Side-chain replacements in a minibinder against Q56419

The starting design is a 104-residue, four-helix minibinder with no reliably predicted position on its target, the protein with UniProt accession Q56419. All structures and binding effects here are inferred by computation, not observed.

Target: MEGRTLEEVQEEVFKRHGVLVPKKELEDLAKALEEAGLLLTEKVEARLKEEEEKLKRERPMRLAGLSYPEGEREARAFLEAFRASYPGEGEEARVLLMPHLEPSRVPEVYGAALAALEKTPPPERIYLVGVAHRPLKEKAAALPVPFQTPFGPALPDLPALQALDALLPFELFNTPLAFREEHSLELPLFFLKGRFPEARVLPLLVARRSPELGEALKVVLRDFPGLLVLAVDLSHVGPRFGDTPLTRTLAEEARRRDLGFLERLAEGEPEAALAFLGANPTRIDGVEVVASLLPLLRERKGKVLAHRLDLEAPTLSAVGAGTLVL

Starting binder: SMEEKIRELAEKLAKLAQELAELAAQGEDPEELEKKMEEFIRVVLELYELTKEKNNPEAEYWLEQTIELVWEFLDAFREGNVEDAVEELMYIAEAAEWLAEALS

Structure prediction before any mutation:
Amino acid sequence: MEGRTLEEVQEEVFKRHGVLVPKKELEDLAKALEEAGLLLTEKVEARLKEEEEKLKRERPMRLAGLSYPEGEREARAFLEAFRASYPGEGEEARVLLMPHLEPSRVPEVYGAALAALEKTPPPERIYLVGVAHRPLKEKAAALPVPFQTPFGPALPDLPALQALDALLPFELFNTPLAFREEHSLELPLFFLKGRFPEARVLPLLVARRSPELGEALKVVLRDFPGLLVLAVDLSHVGPRFGDTPLTRTLAEEARRRDLGFLERLAEGEPEAALAFLGANPTRIDGVEVVASLLPLLRERKGKVLAHRLDLEAPTLSAVGAGTLVL
Amino acid sequence: SMEEKIRELAEKLAKLAQELAELAAQGEDPEELEKKMEEFIRVVLELYELTKEKNNPEAEYWLEQTIELVWEFLDAFREGNVEDAVEELMYIAEAAEWLAEALS
């Protein structure tokens, strides 16, 4: 390990990710960091503190104009196009599993979610549970502020959020910065707010399995009924995720694992779904969400509406996405 | 054990990420910064080799997230976004600590 040259390190990085980091770029970073000096870290910390204070008041759109249109009229047309990409009918959901992958990559999977929402009575509130892509101070977190969308602000359900916080052994409102760029909430929320403009939202992130979150949510849902949404992606395979290059056989296996997982969830057997994944190496970013929410998933039967394994040819990698109603 | 090796590498990565951020803040020793960057990349590569190994679900998740954050760091670095690169180092340190804790 020690004693490798910079060039050897660059070539190893290239081989594993298809990305070359030239020695000059490393040298340029070192020079840039040196020239910035002591003030760089203080400047970053000050910026993060300022952004944290803003996030205590509202969460602005980060992906408008990138993943979905900024204007409301264009956003409604966007929703209609995604619904049309799924020709099937939905089913009423008490629990909806849907992706947070870039929508244009898996349009029929989001379309299936819209089809399910068409069959679902407008809820008073939505428990939107995403996957933290940045560390949290605790196993889970919430941000009790309006989330901006092209359809207007998604308002927080403050009484339900406060009830949830009171039941947990940790402070629920603990990491505002983790929400700043969290697409696992923003992308599903666009679709949910477009279909249920009057619903309030509980925007939740899970970083690590939290059985206490699932037990607390079971209690809160009795007093504050609503739609539970698991905003999770499925298999992550290939070099982008620290795995071997994707082959046709590995893609077929990933597809089978995703469907086997979803079908066991659809039978109301979430522990069996988790155990099924344990037999094969795969990375599903939704595992921590499912493992946290077992009390809410047990004995709920439903249906898999859609699945796609989205292939990323340049990286020889793939991400699975699915829509499940329970 | 394999889990112990991953834990030790995660602890080392967290320390290296913190040291890189601190050396950047001091701005006094470019040779030391470059050496720490090379060591950081070597540890990342060793963790990357171990991502195929089965371990507990929390560790598997945070191992994957640590590697993804490293790629975000390298992208910011390649684009010349020094402030973003330093921010990513702070997140890498925290993610690696969570990974090590999951394996405790």

Each round makes replacements in the parent, the best binder so far.

Problem 1. Is binding lost with p.Ala25Gly + p.Trp98Arg?

Solution. No, predicted binding is about the same, and the parent stays. With or without these replacements in helices 1 and 4, the binder's placement is too uncertain to interpret.

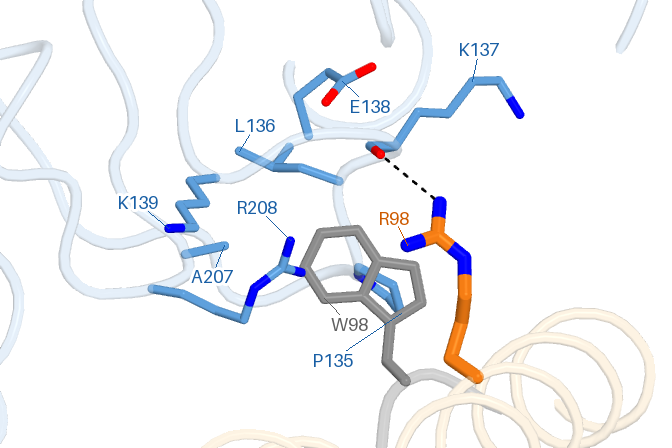
Binder p.Trp98Arg is shown with the old side chain gray, the new one orange, and target residues including Leu136 and Arg208 blue. The close-ups each come from a single predicted structure, whose polar contacts are dashed; the description keeps to bonds found in a majority of the models.

Problem 2. Is p.Glu94Tyr expected to keep, gain or lose binding?

Solution. It likely keeps the parent's level and is not adopted. Trading an acid for an aromatic ring on helix 4 leaves the placement unresolved.

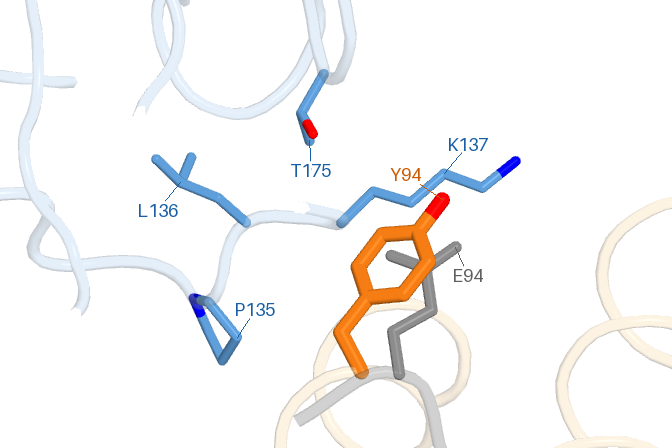
Binder p.Glu94Tyr appears with target Pro135, Leu136 and Lys137.

Problem 3. How does p.Lys54Met + p.Gln65Met + p.Glu88Leu alter recognition of the target?

Solution. Predicted recognition improves greatly, making this the parent. The binder now has a defined position, with Met65 on helix 3 lying against target loop residues His133, Arg134 and Pro135. A flexible, nonpolar side chain plausibly suits their rings and aliphatic stretches. Leu88 on helix 4 only grazes target Arg134, and loop residue Met54 has no consistent partner. Met65 offers the clearest explanation, but no replacement is tested alone.

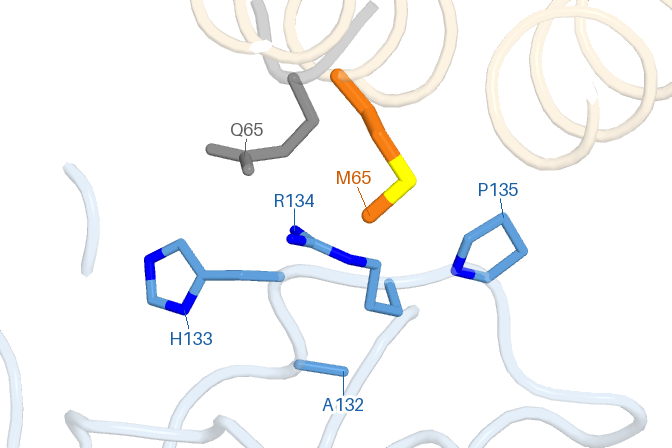
Binder p.Gln65Met appears with target His133, Arg134 and Pro135.

Problem 4. Is binding lost with p.Ala25Gly + p.Met37Leu?

Solution. No, modelled binding is preserved, and the parent stays. Position 25 gives up packing against target Thr41 for glancing contacts nearby. On helix 2, Leu37 keeps target Leu29 but loses Leu26. A hydrogen bond and a salt bridge also disappear elsewhere, so the contacts do not explain the tie.

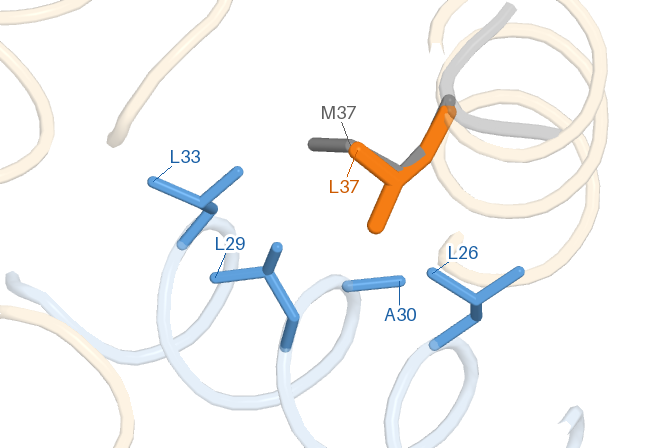
Binder p.Met37Leu appears with target Leu26 and Leu29.

Problem 5. Should p.Ala25Gly + p.Met54Lys keep, gain or lose binding?

Solution. Predicted binding probably declines, and the pair is dropped. Without alanine's methyl group, position 25 loses target Thr41, while binder Glu38 loses its salt bridge to target Lys23. Gly25 is tolerated in round 4, which casts suspicion on Lys54, although neither side chain at 54 holds a target contact.

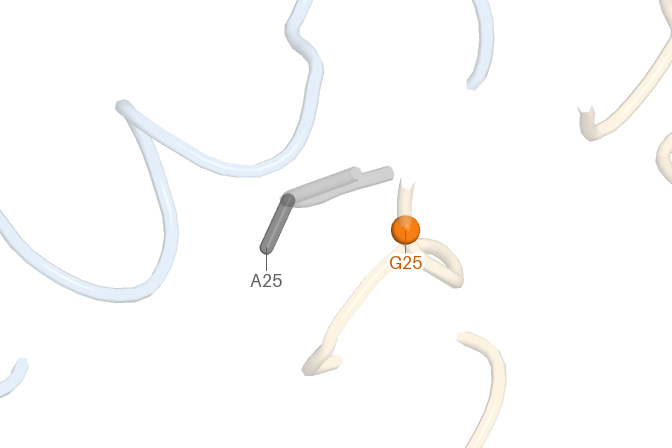
Binder p.Ala25Gly is shown with the old binder overlaid on the new pose and no target residue near enough to draw.

Problem 6. How does p.Glu64Gln + p.Val82Ile + p.Val86Trp alter recognition?

Solution. Predicted recognition worsens greatly, so the parent stays. In the parent, Glu64 pairs with target Arg283, both helix 4 valines rest on target Leu40, and Val86 also meets target Val44. The variant has no dependable placement. Larger side chains may crowd this hydrophobic patch, though the replacements are not separated.

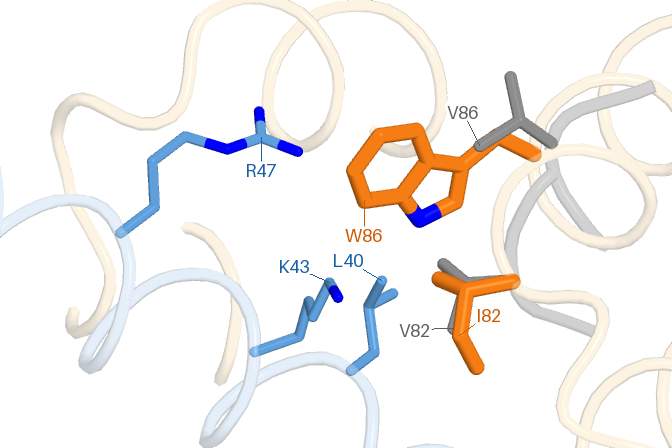
Binder p.Val82Ile + p.Val86Trp appears with target Leu40, Lys43 and Arg47, the old binder overlaid on the new pose.

Problem 7. Is binding lost with p.Trp98Met?

Solution. Probably yes, in the prediction, and Trp98 stays. Methionine loses the ring's light contact with target Arg208, and binder Glu58 and Glu83 stop packing against target Arg208 and Val44, respectively. This peripheral position may influence how the binder sits.

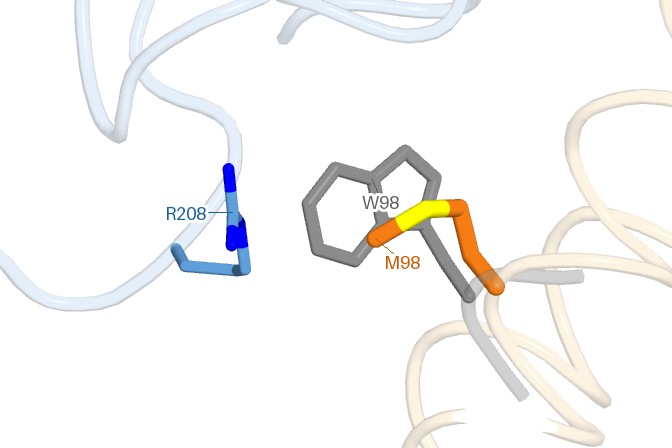
Binder p.Trp98Met appears with target Arg208.

Problem 8. Is p.Glu34Lys + p.Glu60Asp + p.Glu64Gln expected to keep, gain or lose binding?

Solution. It is expected to gain, and becomes the parent. On helix 2, Lys34 turns a like-charge encounter with target Glu27 into a salt bridge. On helix 3, Gln64 still packs against target Arg283, while the salt bridge passes to Asp60, a position previously without a steady partner. Better charge matching plausibly explains the joint gain. Gln64's presence also suggests that the valine replacements drive the loss in round 6.

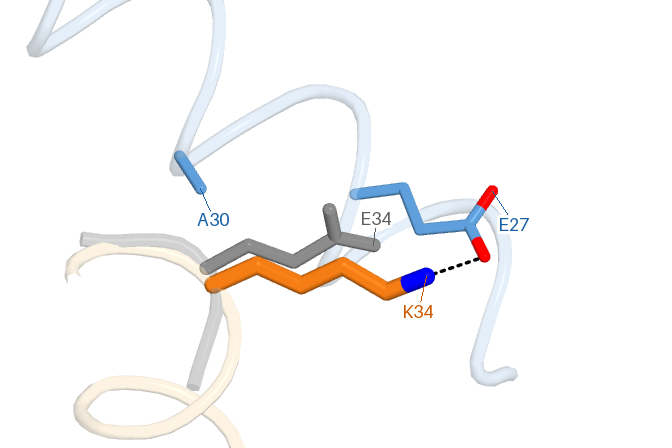
Binder p.Glu34Lys appears with target Glu27 and Ala30.

Problem 9. How does p.Arg42Met + p.Glu46Met alter recognition?

Solution. Modelled recognition worsens, and the parent stays. On helix 2, position 42 keeps target Leu6 and trades Thr5 for Val9, while position 46 keeps target Val9 and adds Met1. However, binder Ile41 loses target Leu6 and Val21. The added hydrophobic surface may come at the expense of existing packing.

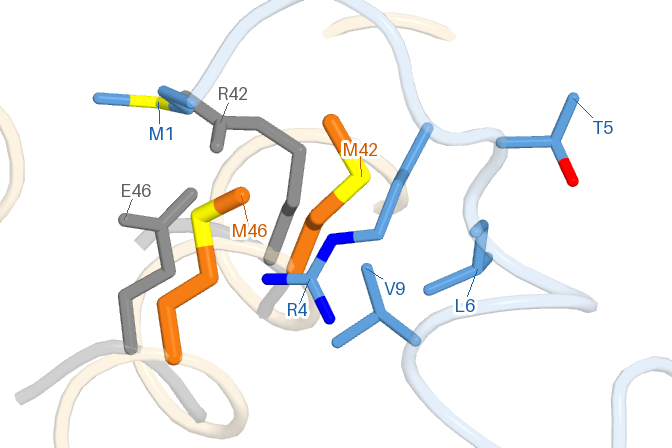
Binder p.Arg42Met + p.Glu46Met appears with target Met1, Thr5, Leu6 and Val9.

Problem 10. Is binding lost with p.Glu31Asp + p.Lys52Arg?

Solution. No, predicted binding is preserved, and the parent stays. Neither acid at 31 engages the target. Loop residue 52 goes from glancing contacts to a salt bridge with target Asp243 and a hydrogen bond to the Phe241 backbone. Repulsion from target Arg283 and packing lost elsewhere may offset these gains.

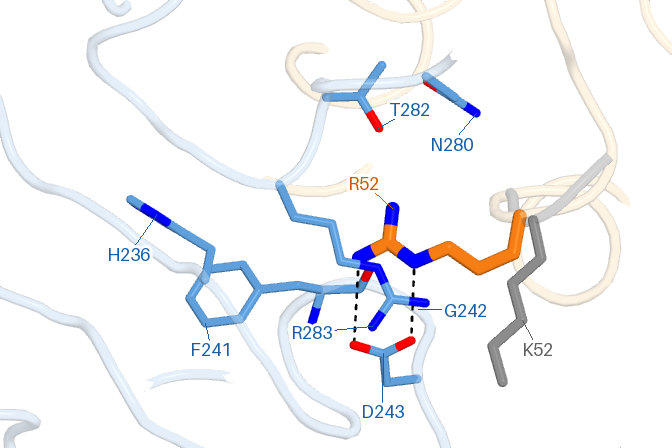
Binder p.Lys52Arg appears with target Phe241, Asp243 and Arg283.

Problem 11. Should p.Leu33Ile + p.Thr51Asp keep, gain or lose binding?

Solution. It is expected to keep binding, and is not adopted. Ile33 meets target Ala30, Leu33 and Glu34, just as its isomer leucine does. Asp51, at the end of helix 2, gives up only faint contacts, which may explain the tolerance.

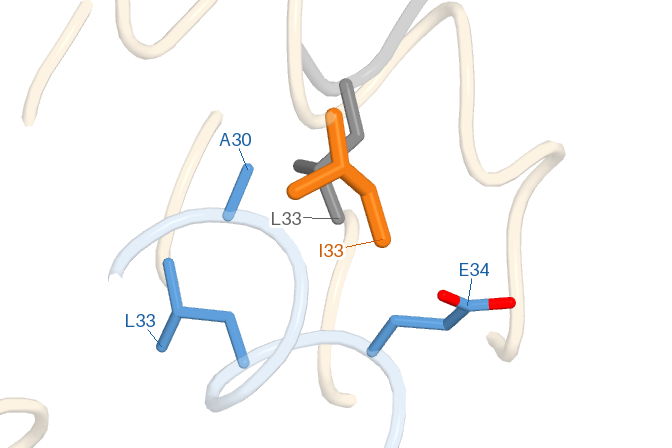
Binder p.Leu33Ile appears with target Ala30, Leu33 and Glu34.

Problem 12. How does p.Met37Leu + p.Lys52Arg + p.Trp98Arg alter recognition?

Solution. Computed recognition is essentially unchanged, and the parent stays. Leu37 adds target Ala30, Arg52 again pairs with target Asp243, and Arg98 hydrogen-bonds to the target Leu136 backbone. Arg98 also approaches the like-charged target Arg208, and some packing elsewhere disappears, perhaps cancelling the benefit.

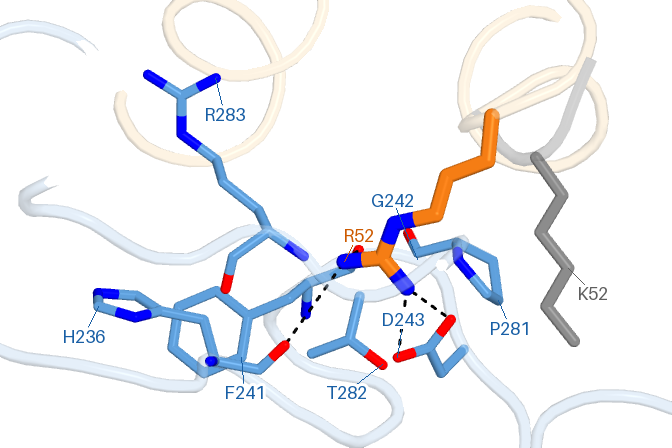
Binder p.Lys52Arg appears with target His236, Phe241, Asp243 and Pro281.

Problem 13. Is binding lost with p.Ala25Gly + p.Met37Leu + p.Leu74Met + p.Trp98Arg?

Solution. No, predicted binding improves, making this the parent. On helix 3, Met74 packs against target Glu25, whereas leucine only skims target Val21. Gly25 lies loosely along target residues 37 to 41, Leu37 trades target Leu26 for Ala30, and Arg98 bonds to the target Leu136 backbone without the earlier charge conflict. Only Met74 is absent from earlier ties, so it may matter, but the gain belongs to the combination.

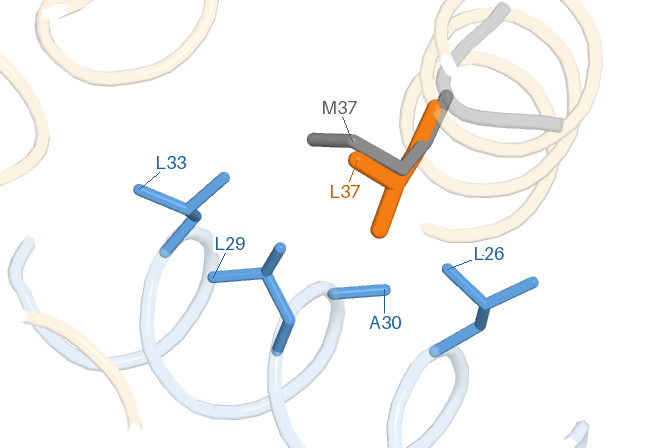
Binder p.Met37Leu appears with target Leu26, Leu29 and Ala30.

Problem 14. Is p.Thr51Asp + p.Lys52Arg + p.Met65Leu expected to keep, gain or lose binding?

Solution. It is expected to lose binding, and is dropped. In this parent, Thr51 touches target Gly242 and its backbone bonds to target Arg283, so Asp51 forfeits more than in round 11. Arg52 exchanges target Asp243 for bonds to the nearby backbone, and branched Leu65 misses target Arg134. Any of these changes could contribute.

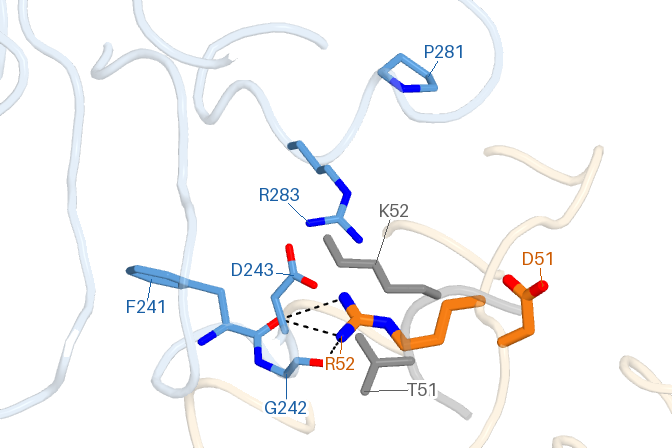
Binder p.Thr51Asp + p.Lys52Arg appears with target Gly242, Asp243 and Arg283.

Problem 15. How does p.Lys52Arg + p.Met54Lys alter recognition?

Solution. Predicted recognition worsens, and the parent stays. Arg52 leaves target Asp243 for Pro281 and nears target Arg16, a possible repulsion. Lys54 again accompanies a decline, though no direct contact explains this.

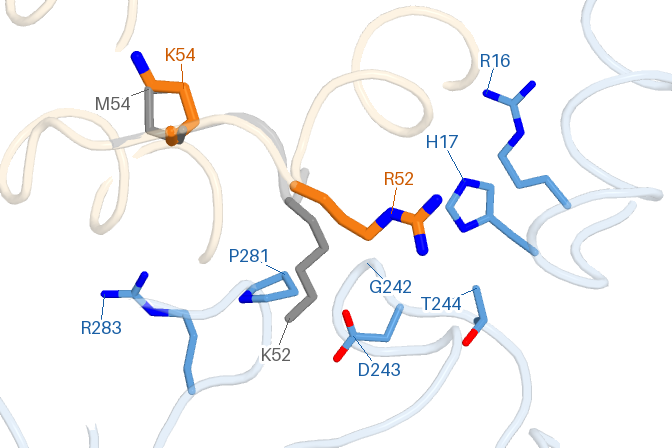
Binder p.Lys52Arg + p.Met54Lys appears with target Arg16, Asp243 and Pro281.

The best design comes from round 13, retains the replacements of rounds 3 and 8, and is predicted to bind far better than the start.

Final binder: SMEEKIRELAEKLAKLAQELAELAGQGEDPEELKKKLEEFIRVVLELYELTKEMNNPEADYWLQMTIELVWEFMDAFREGNVEDAVELLMYIAEAAERLAEALS

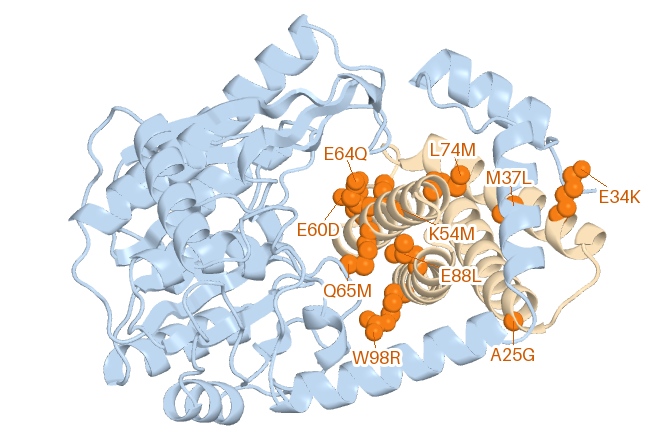
The final complex shows the target pale blue, the binder pale orange, and side chains differing from the start as orange spheres.

The predictions favor nonpolar side chains against the target's helices: binder Leu33, Leu37, Ile41 and Leu45 along helix 2, and compact Val86 against target Leu40 and Val44. On helix 3, they favor flexible Met65 against target residues 133 to 135 and Met74 beside target Glu25, each introduced with other replacements. Binder Tyr48, Tyr61 and Trp71 add aromatic packing and hydrogen bonds to target loop backbones.

Around this packing, the predictions favor complementary charges: Lys34 near target Glu27, Asp60 with neutral Gln64 at target Arg283, and helix 4 acids facing target Arg47. Mostly on the evidence of combined replacements, they argue against enlarging binder positions 82 and 86 together, placing methionines at 42 and 46, or restoring Lys54. Met98 is probably unfavorable, and no variant carrying Arg52 improves predicted binding, even when it adds hydrogen bonds.